Client: The target is a STAS/SEC14 domain-containing protein from Bacteroidota, possibly one domain of it: MMYQILDLPPNMIGFKAEWKVTKKDFEEVVIPCVEKHVEKMGQINYMLVLKTSVKNFTFFAWIKDALMGLKHLTKWNRAAIVSDSKLVKFFTMIFSILIPGEFRAFSHSDLKLAITWVSKGILI

My starting minibinder has 64 residues: MYIFMLKAFILLLKRSGQHAFLAELMADEEDADDEEELSEEEEREFDSVLGIVLYVIYYYHHHQ

Structure prediction before any mutation:
Amino acid sequence: MMYQILDLPPNMIGFKAEWKVTKKDFEEVVIPCVEKHVEKMGQINYMLVLKTSVKNFTFFAWIKDALMGLKHLTKWNRAAIVSDSKLVKFFTMIFSILIPGEFRAFSHSDLKLAITWVSKGILI
Amino acid sequence: MYIFMLKAFILLLKRSGQHAFLAELMADEEDADDEEELSEEEEREFDSVLGIVLYVIYYYHHHQ
Repeated sequence: MMYQILDLPPNMIGFKAEWKVTKKDFEEVVIPCVEKHVEKMGQINYMLVLKTSVKNFTFFAWIKDALMGLKHLTKWNRAAIVSDSKLVKFFTMIFSILIPGEFRAFSHSDLKLAITWVSKGILI
Repeated sequence: MYIFMLKAFILLLKRSGQHAFLAELMADEEDADDEEELSEEEEREFDSVLGIVLYVIYYYHHHQ
């Protein structure tokens, strides 16, 4: 399940992924929020908190994620992926080279740093 | 697109026989095995979408 994190700075959006993540989670929660954010801000300051394994995302959820990302390829400004996974940390480095925008992984203990970085751009 | 590309990365490592490297990266995961197996049709659709994604990324970098 994907649900929007509330109590974030107004220039960013964030989601928490728990348990199984489906096509419906993207269609009903993530995509509408991203579209509204783009309409309001013209760019995407994004945070994804992973409380579940990537294996728990369904095939159609992967496809919806790809289509959403492609639609807004040039609009991703800063995106934080919050996870303690070695796989996520390693892959995020590769992904940040390929896709326009700034992408960084943060441990769950660094959630406040992730929010600050996404919203303000620089930690120091 | 992040989740899609992460799944593509995992599948690429599996298809290329990099099981030891993948196991090292996934050692801190509770269950490292990919439990969702794609049907033959789903695998073709996945590969088709991956091709589109990679082409769009290439085009962006070529024309920026």

What does the site look like?

Consultant: It is largely helical and hydrophobic. The binder's first helix lies against target Trp62, Asp65, Phe91 and Phe95. Its second meets target Leu87 and Phe90, and its third runs from target Phe59 past Leu70 to Pro100. All structures and binding changes here are computed predictions, not observations. Each design is compared with the best so far, the working design.

Client: How do the binder swaps I3V and I57Y alter recognition of the target?

Consultant: Predicted recognition worsens, so we keep the starting sequence. The smaller Val3 retains isoleucine's contacts with target Phe57 and Asp65. Tyr57 still touches target Ile99 and adds packing and a backbone hydrogen bond at Leu98. These contacts don't explain the decline.

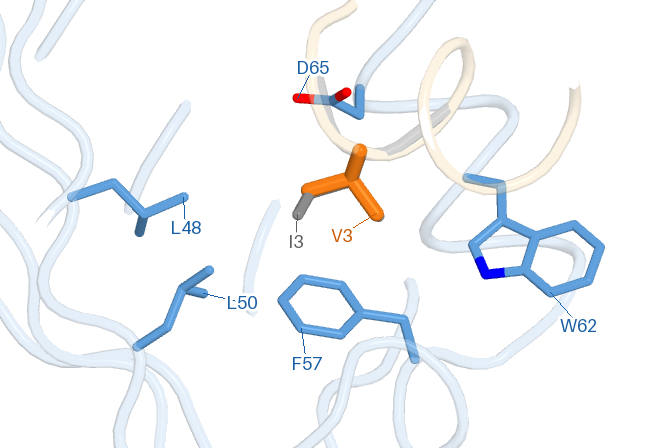
I3V near target Phe57, Trp62 and Asp65, with the old side chain gray, the new one orange and target residues blue. In every panel, a dashed line is a polar contact in that particular model; a bond that most other predictions lack is treated as absent in the text.

Client: Are F4S and E24M expected to increase affinity?

Consultant: No, a large decrease is expected, and no reliable pose emerges. Binder Phe4 rests against target Trp62, Ile63 and Ala66, whereas Glu24 only grazes target Lys86. Replacing that ring with a small polar serine is the likelier cause, though neither swap is tried alone.

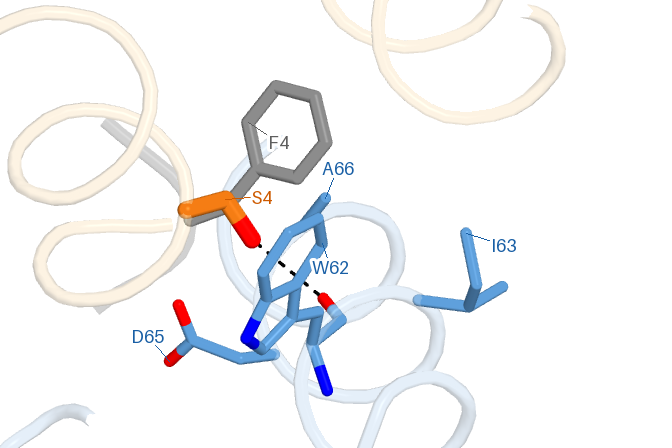
F4S beside target Trp62, Ile63, Asp65 and Ala66.

Client: Is binding lost with L38M and E42Q?

Consultant: No, it is predicted to improve, and this becomes the working design. Binder position 38 still touches target Phe59 and Trp62, and position 42 still touches Phe59. Flexible methionine and uncharged glutamine may suit these aromatic rings better, but the unchanged contacts don't settle it.

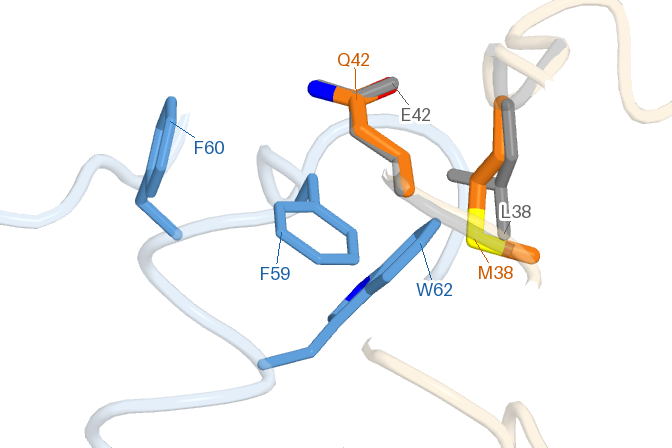
L38M and E42Q with target Phe59, Phe60 and Trp62.

Client: True or false: relative to the working design, Y2F and E45I would favor binding.

Consultant: False; predicted binding is about the same, and neither is kept. Binder Tyr2 hydrogen-bonds to target Thr92 and the Val88 backbone. Phenylalanine gives up those bonds but keeps the packing on target Ile81, Phe91, Thr92 and Phe95, adding Val88. Ile45 meets target Phe59, as glutamate does. The hydroxyl looks dispensable, unless the swaps offset each other.

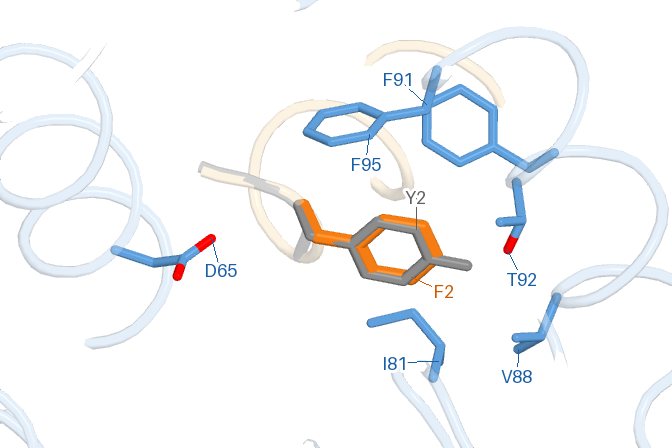
Y2F among target Ile81, Val88, Phe91, Thr92 and Phe95.

Client: What do Y2S and K7Y do to recognition?

Consultant: It worsens in the prediction. Binder Ser2 touches target Phe95 and Phe103 but loses Ile81, Phe91 and both side-chain hydrogen bonds. Tyr7 keeps lysine's contact with target Trp62 and bonds to the backbone of Val54 and Lys55. Those additions may fail to make up for a poorly filled pocket.

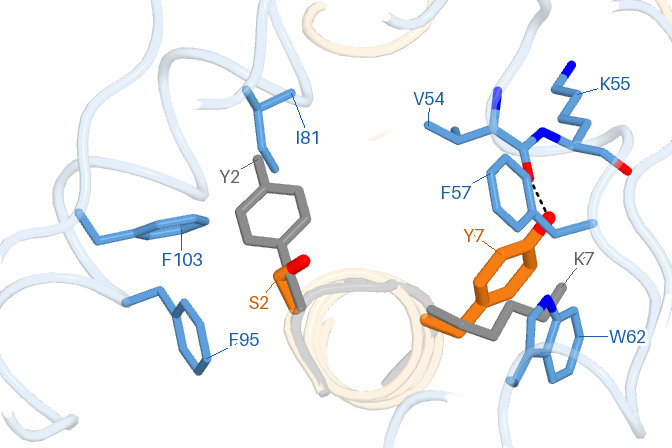
Y2S and K7Y with target Val54, Lys55, Trp62, Ile81 and Phe95.

Client: Should I expect higher affinity from M5R and E24F?

Consultant: No, expect a steep fall, with no dependable model of the complex. Binder Met5 lies against target Phe91 and Phe95, where arginine's charge would probably be costly to bury. Replacing the peripheral binder Glu24 with a bulky ring could also contribute.

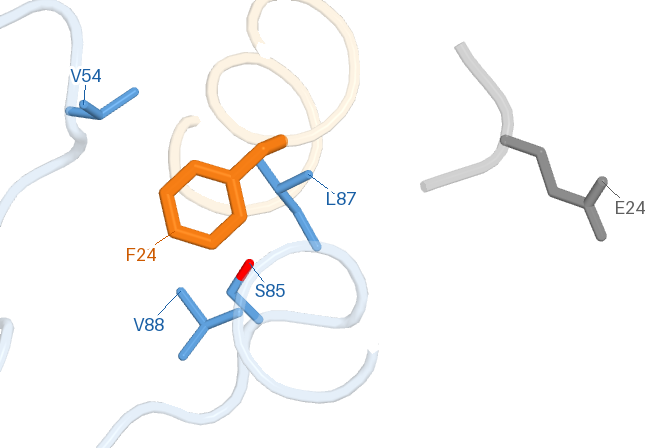
E24F, laid onto the earlier design's pose, near target Val54, Ser85, Leu87 and Val88.

Client: Do Y2E and Q42L cost us binding?

Consultant: Yes, predicted binding declines sharply. Binder Glu2 keeps the hydrogen bond to target Thr92 and loses the one to Val88, while Leu42 still meets target Phe59. I suspect the carboxylate, since it sits among target Ile81, Phe91 and Phe95, and one hydrogen bond hardly repays stripping water from a charge.

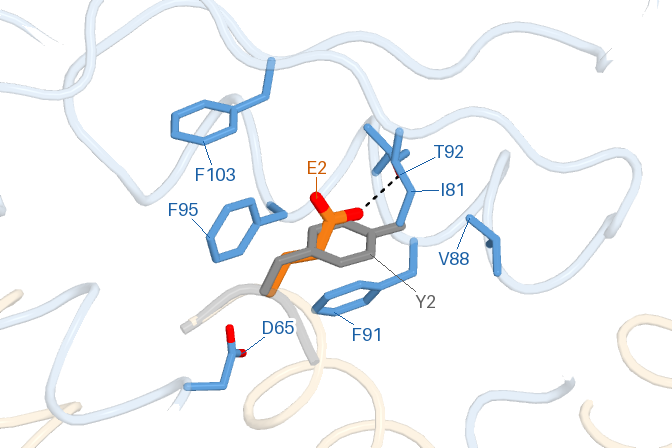
Y2E among target Ile81, Val88, Phe91, Thr92 and Phe95.

Client: True or false: L6M and E45P would favor binding.

Consultant: False; they are predicted to disfavor it. Binder Met6 retains leucine's contacts with target Val54, Leu87 and Phe91 and adds Val88. Pro45 still touches target Phe59, but proline lacks a backbone hydrogen-bond donor and may strain the binder's third helix.

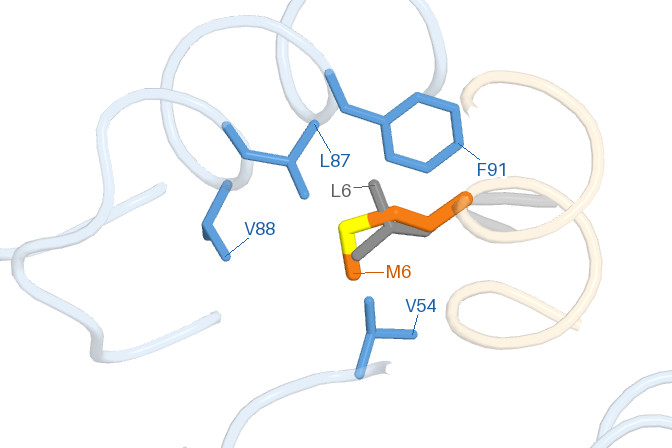
L6M with target Val54, Leu87, Val88 and Phe91.

Client: How does recognition change with L6W and V53F?

Consultant: The modelled recognition is far worse. Binder Trp6 adds target Lys55 to its neighbors, and Phe53 touches target Ala66 as well as Leu70. Meanwhile, binder Met1 loses target Leu70 and binder Phe9 loses target Leu87. The larger rings may crowd the interface and displace existing packing.

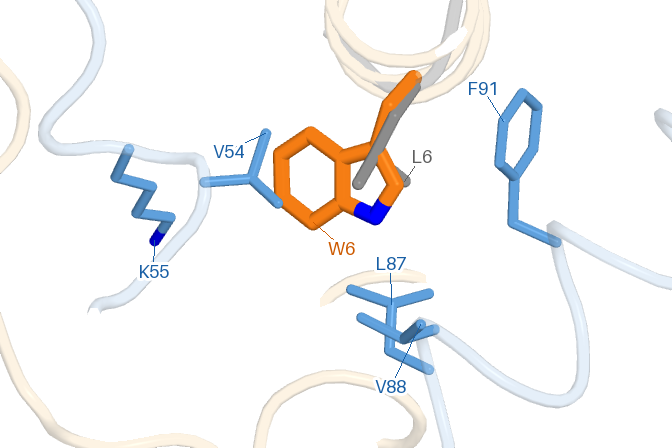
L6W with target Val54, Lys55, Leu87 and Phe91.

Client: Are M1F and Y2F expected to raise affinity?

Consultant: No, a decrease is expected. Binder Phe1 has the same partners as methionine, including target Gly69, Leu70, Leu73 and Ile99, and Phe2 again trades hydrogen bonds for packing. Since Y2F appears earlier without a net loss, a rigid ring at position 1 is the likelier problem, though the contacts don't show why.

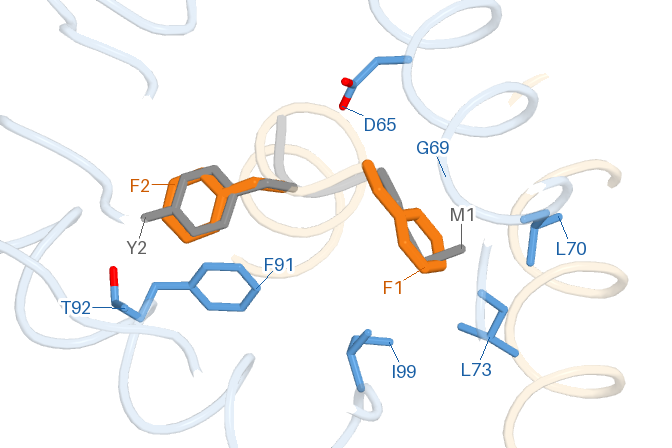
M1F and Y2F with target Asp65, Leu70, Leu73, Phe91 and Ile99.

Client: Is binding lost with F46G and H61Y?

Consultant: Yes, a large loss is predicted. Binder Phe46 packs against target Phe59 and Trp62, which glycine scarcely reaches. Tyr61 keeps histidine's hydrogen bond to the target Leu98 backbone and adds packing there. That points toward the glycine, which removes a ring and can also loosen a helix.

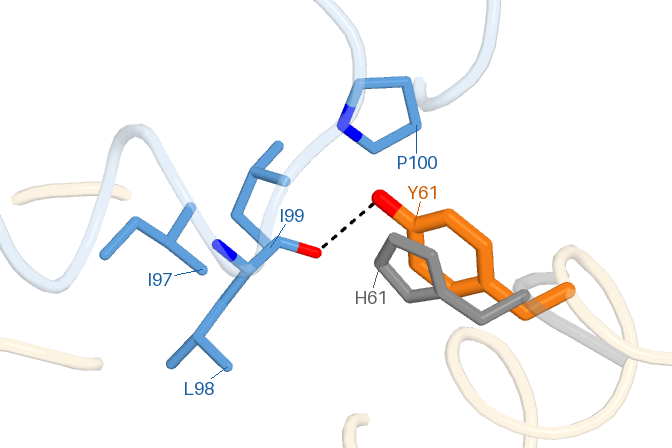
H61Y beside target Ile97, Leu98, Ile99 and Pro100.

Client: True or false: L6M with H61W would favor binding.

Consultant: True, in the prediction, and both enter the working design. Binder Met6 keeps target Val54, Leu87 and Phe91. Trp61 preserves the bond to the target Leu98 backbone and lays its broader ring against Leu98 and Pro100. That added surface plausibly helps, but credit can't be divided. The result also strengthens the suspicion of proline in the earlier L6M design.

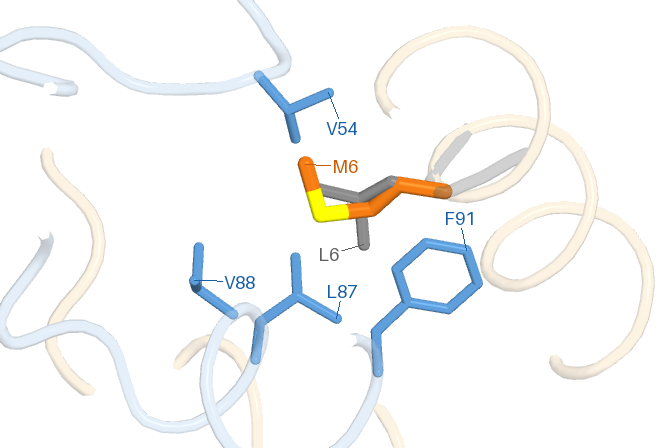
L6M among target Val54, Leu87, Val88 and Phe91.

Client: How do I10G and L25Q affect recognition?

Consultant: It is predicted to worsen greatly. Binder Ile10 and Leu25 both cover target Leu87, and Leu25 also touches Phe90 and makes a backbone hydrogen bond with Leu87. Neither replacement holds a lasting contact, suggesting this patch needs substantial nonpolar side chains.

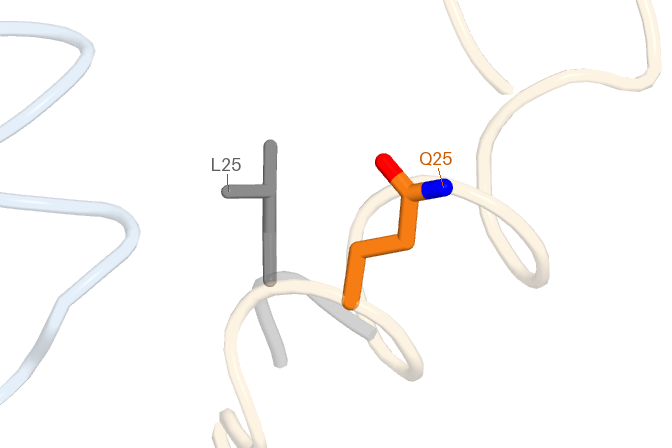
L25Q, with the old binder laid onto the new pose and no target residue close enough to draw.

Client: Would you expect M5F and I10A to increase affinity?

Consultant: No, I'd expect a large drop. Binder Phe5 meets target Phe91 and Phe95, like methionine, but Ala10 loses its hold on target Leu87. Both designs that shorten Ile10 fare badly, which suggests its reach matters, although each carries a second swap.

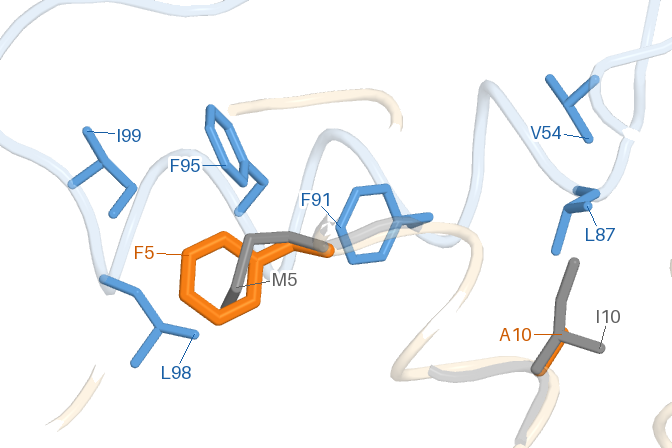
M5F and I10A with target Val54, Leu87, Phe91 and Phe95.

Client: Do we lose binding with F21Y and E35D?

Consultant: Yes, computed binding declines. Binder Tyr21 still touches target Phe90, and Asp35 still touches target Lys55. The added hydroxyl or the shorter acid could fit less well, but the contacts offer no clear explanation.

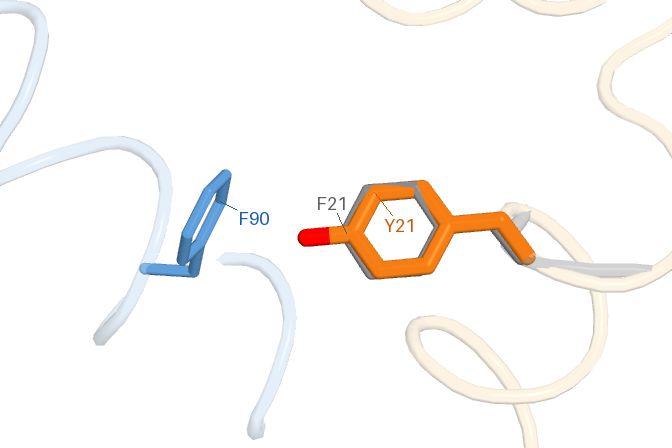
F21Y next to target Phe90.

Client: True or false: K7R and E30K would favor binding.

Consultant: False; the prediction is essentially unchanged, so neither is adopted. Binder Arg7 lies against target Trp62 as lysine does, with a similarly long, positive side chain. Binder Glu30 only brushes target Ser53 and Lys55, so there is probably little to lose when Lys30 makes no stable contact.

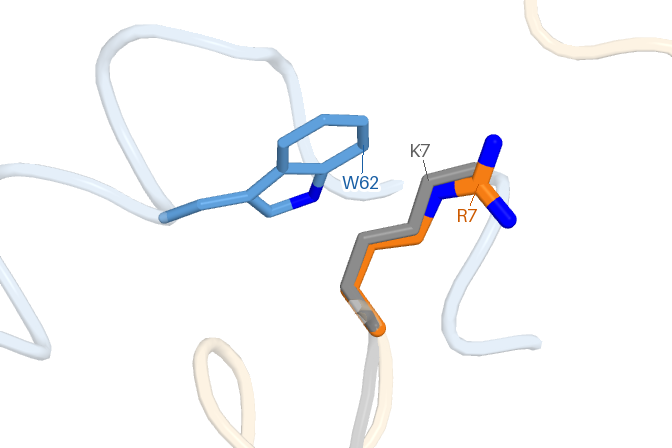
K7R next to target Trp62.

Client: How do F21N and Q42E alter recognition?

Consultant: Predicted recognition worsens. The small, polar Asn21 gives up the binder's ring contact at that position with target Phe90. Glu42 still touches target Phe59 but restores the starting charge there. Either change could be responsible.

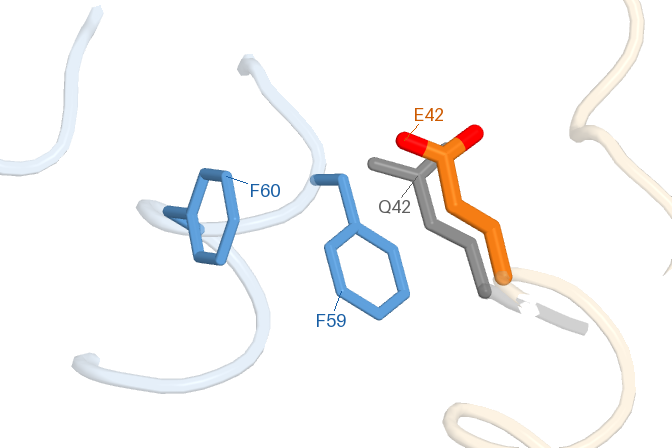
Q42E beside target Phe59 and Phe60.

Client: Are M26R and E45I expected to increase affinity?

Consultant: Yes, an increase is expected, and both join the working design. Binder Arg26 keeps methionine's contact with target Leu87 but drops Lys55. Ile45 replaces a charge with a nonpolar surface against target Phe59. That seems suitable, yet E45I gives no net gain alongside Y2F, and no new contact explains this one.

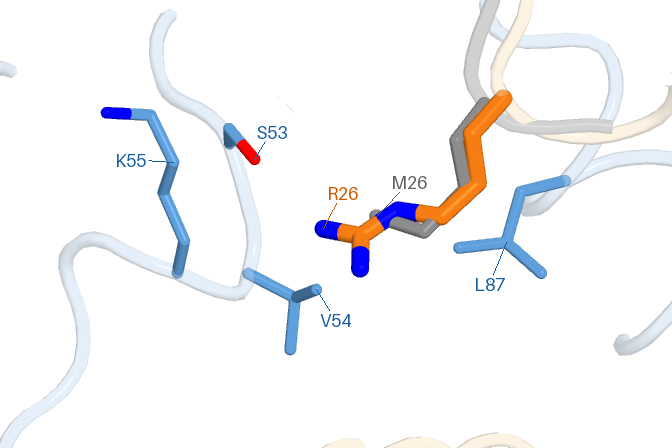
M26R near target Ser53, Val54, Lys55 and Leu87.

Client: Is binding lost with M6Q and E24I?

Consultant: No, it is predicted to be roughly preserved, and the working design stays. Binder Gln6 keeps target Val54, Leu87 and Phe91 while losing Val88, so a polar chain of methionine's size seems tolerable. Ile24, like glutamate, only skims target Lys86. Losing that glutamate therefore need not be harmful in itself.

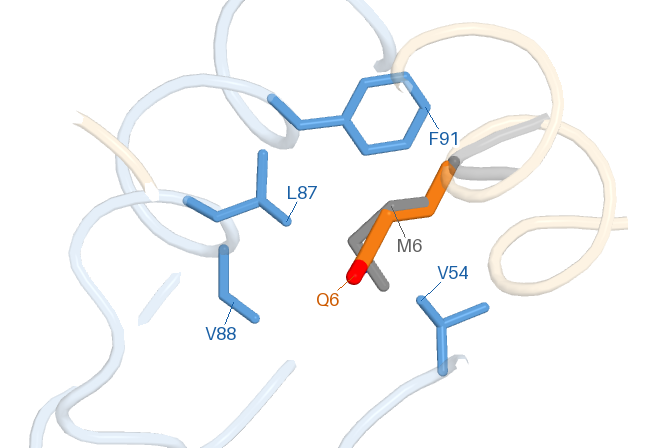
M6Q with target Val54, Leu87, Val88 and Phe91.

Client: Which design comes out best, and what does this target want?

Consultant: The best carries L6M, M26R, L38M, E42Q, E45I and H61W. It is predicted to bind far better than the start, with a confidently modelled interface: MYIFMMKAFILLLKRSGQHAFLAELRADEEDADDEEEMSEEQERIFDSVLGIVLYVIYYYWHHQ

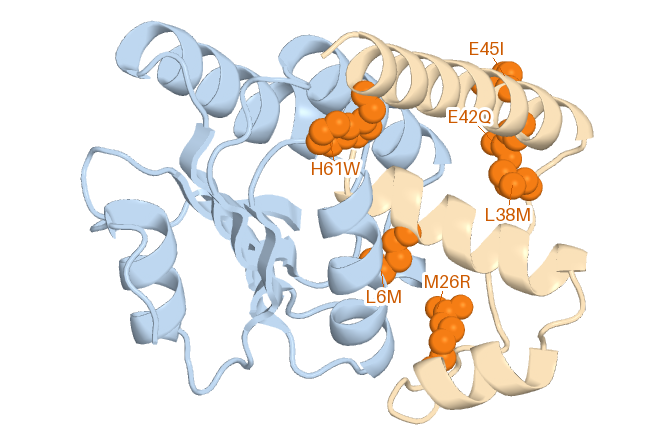
The final complex, with the target pale blue, the binder pale orange and side chains that differ from the start as orange spheres.

Consultant: The predictions favor preserving the binder's hydrophobic first helix, though paired swaps make each position's role an inference. The backbone of binder residues 1 to 4 hydrogen-bonds to target Asp65. Around that anchor, keep flexible methionines at 1 and 5, an aromatic ring at 2 for the pocket by target Phe91 and Phe95, and Phe4 against target Trp62. Binder position 6 appears to suit a medium-sized, flexible chain.

They also favor binder Ile10, Phe21 and Leu25 covering target Leu87 and Phe90, with Arg26 alongside. Around target Phe59 and Trp62, keep binder Phe46 and use uncharged neighbors such as Met38, Gln42 and Ile45. Binder Trp61 offers both a hydrogen bond and a broad ring to the target's Leu98 to Pro100 stretch.

The designs predicted to bind less well suggest what to avoid: charges at binder positions 2 and 5, small replacements at 2, 4, 10, 21 and 46, bulky rings at 6 and 53 together, and proline or glycine in the third helix.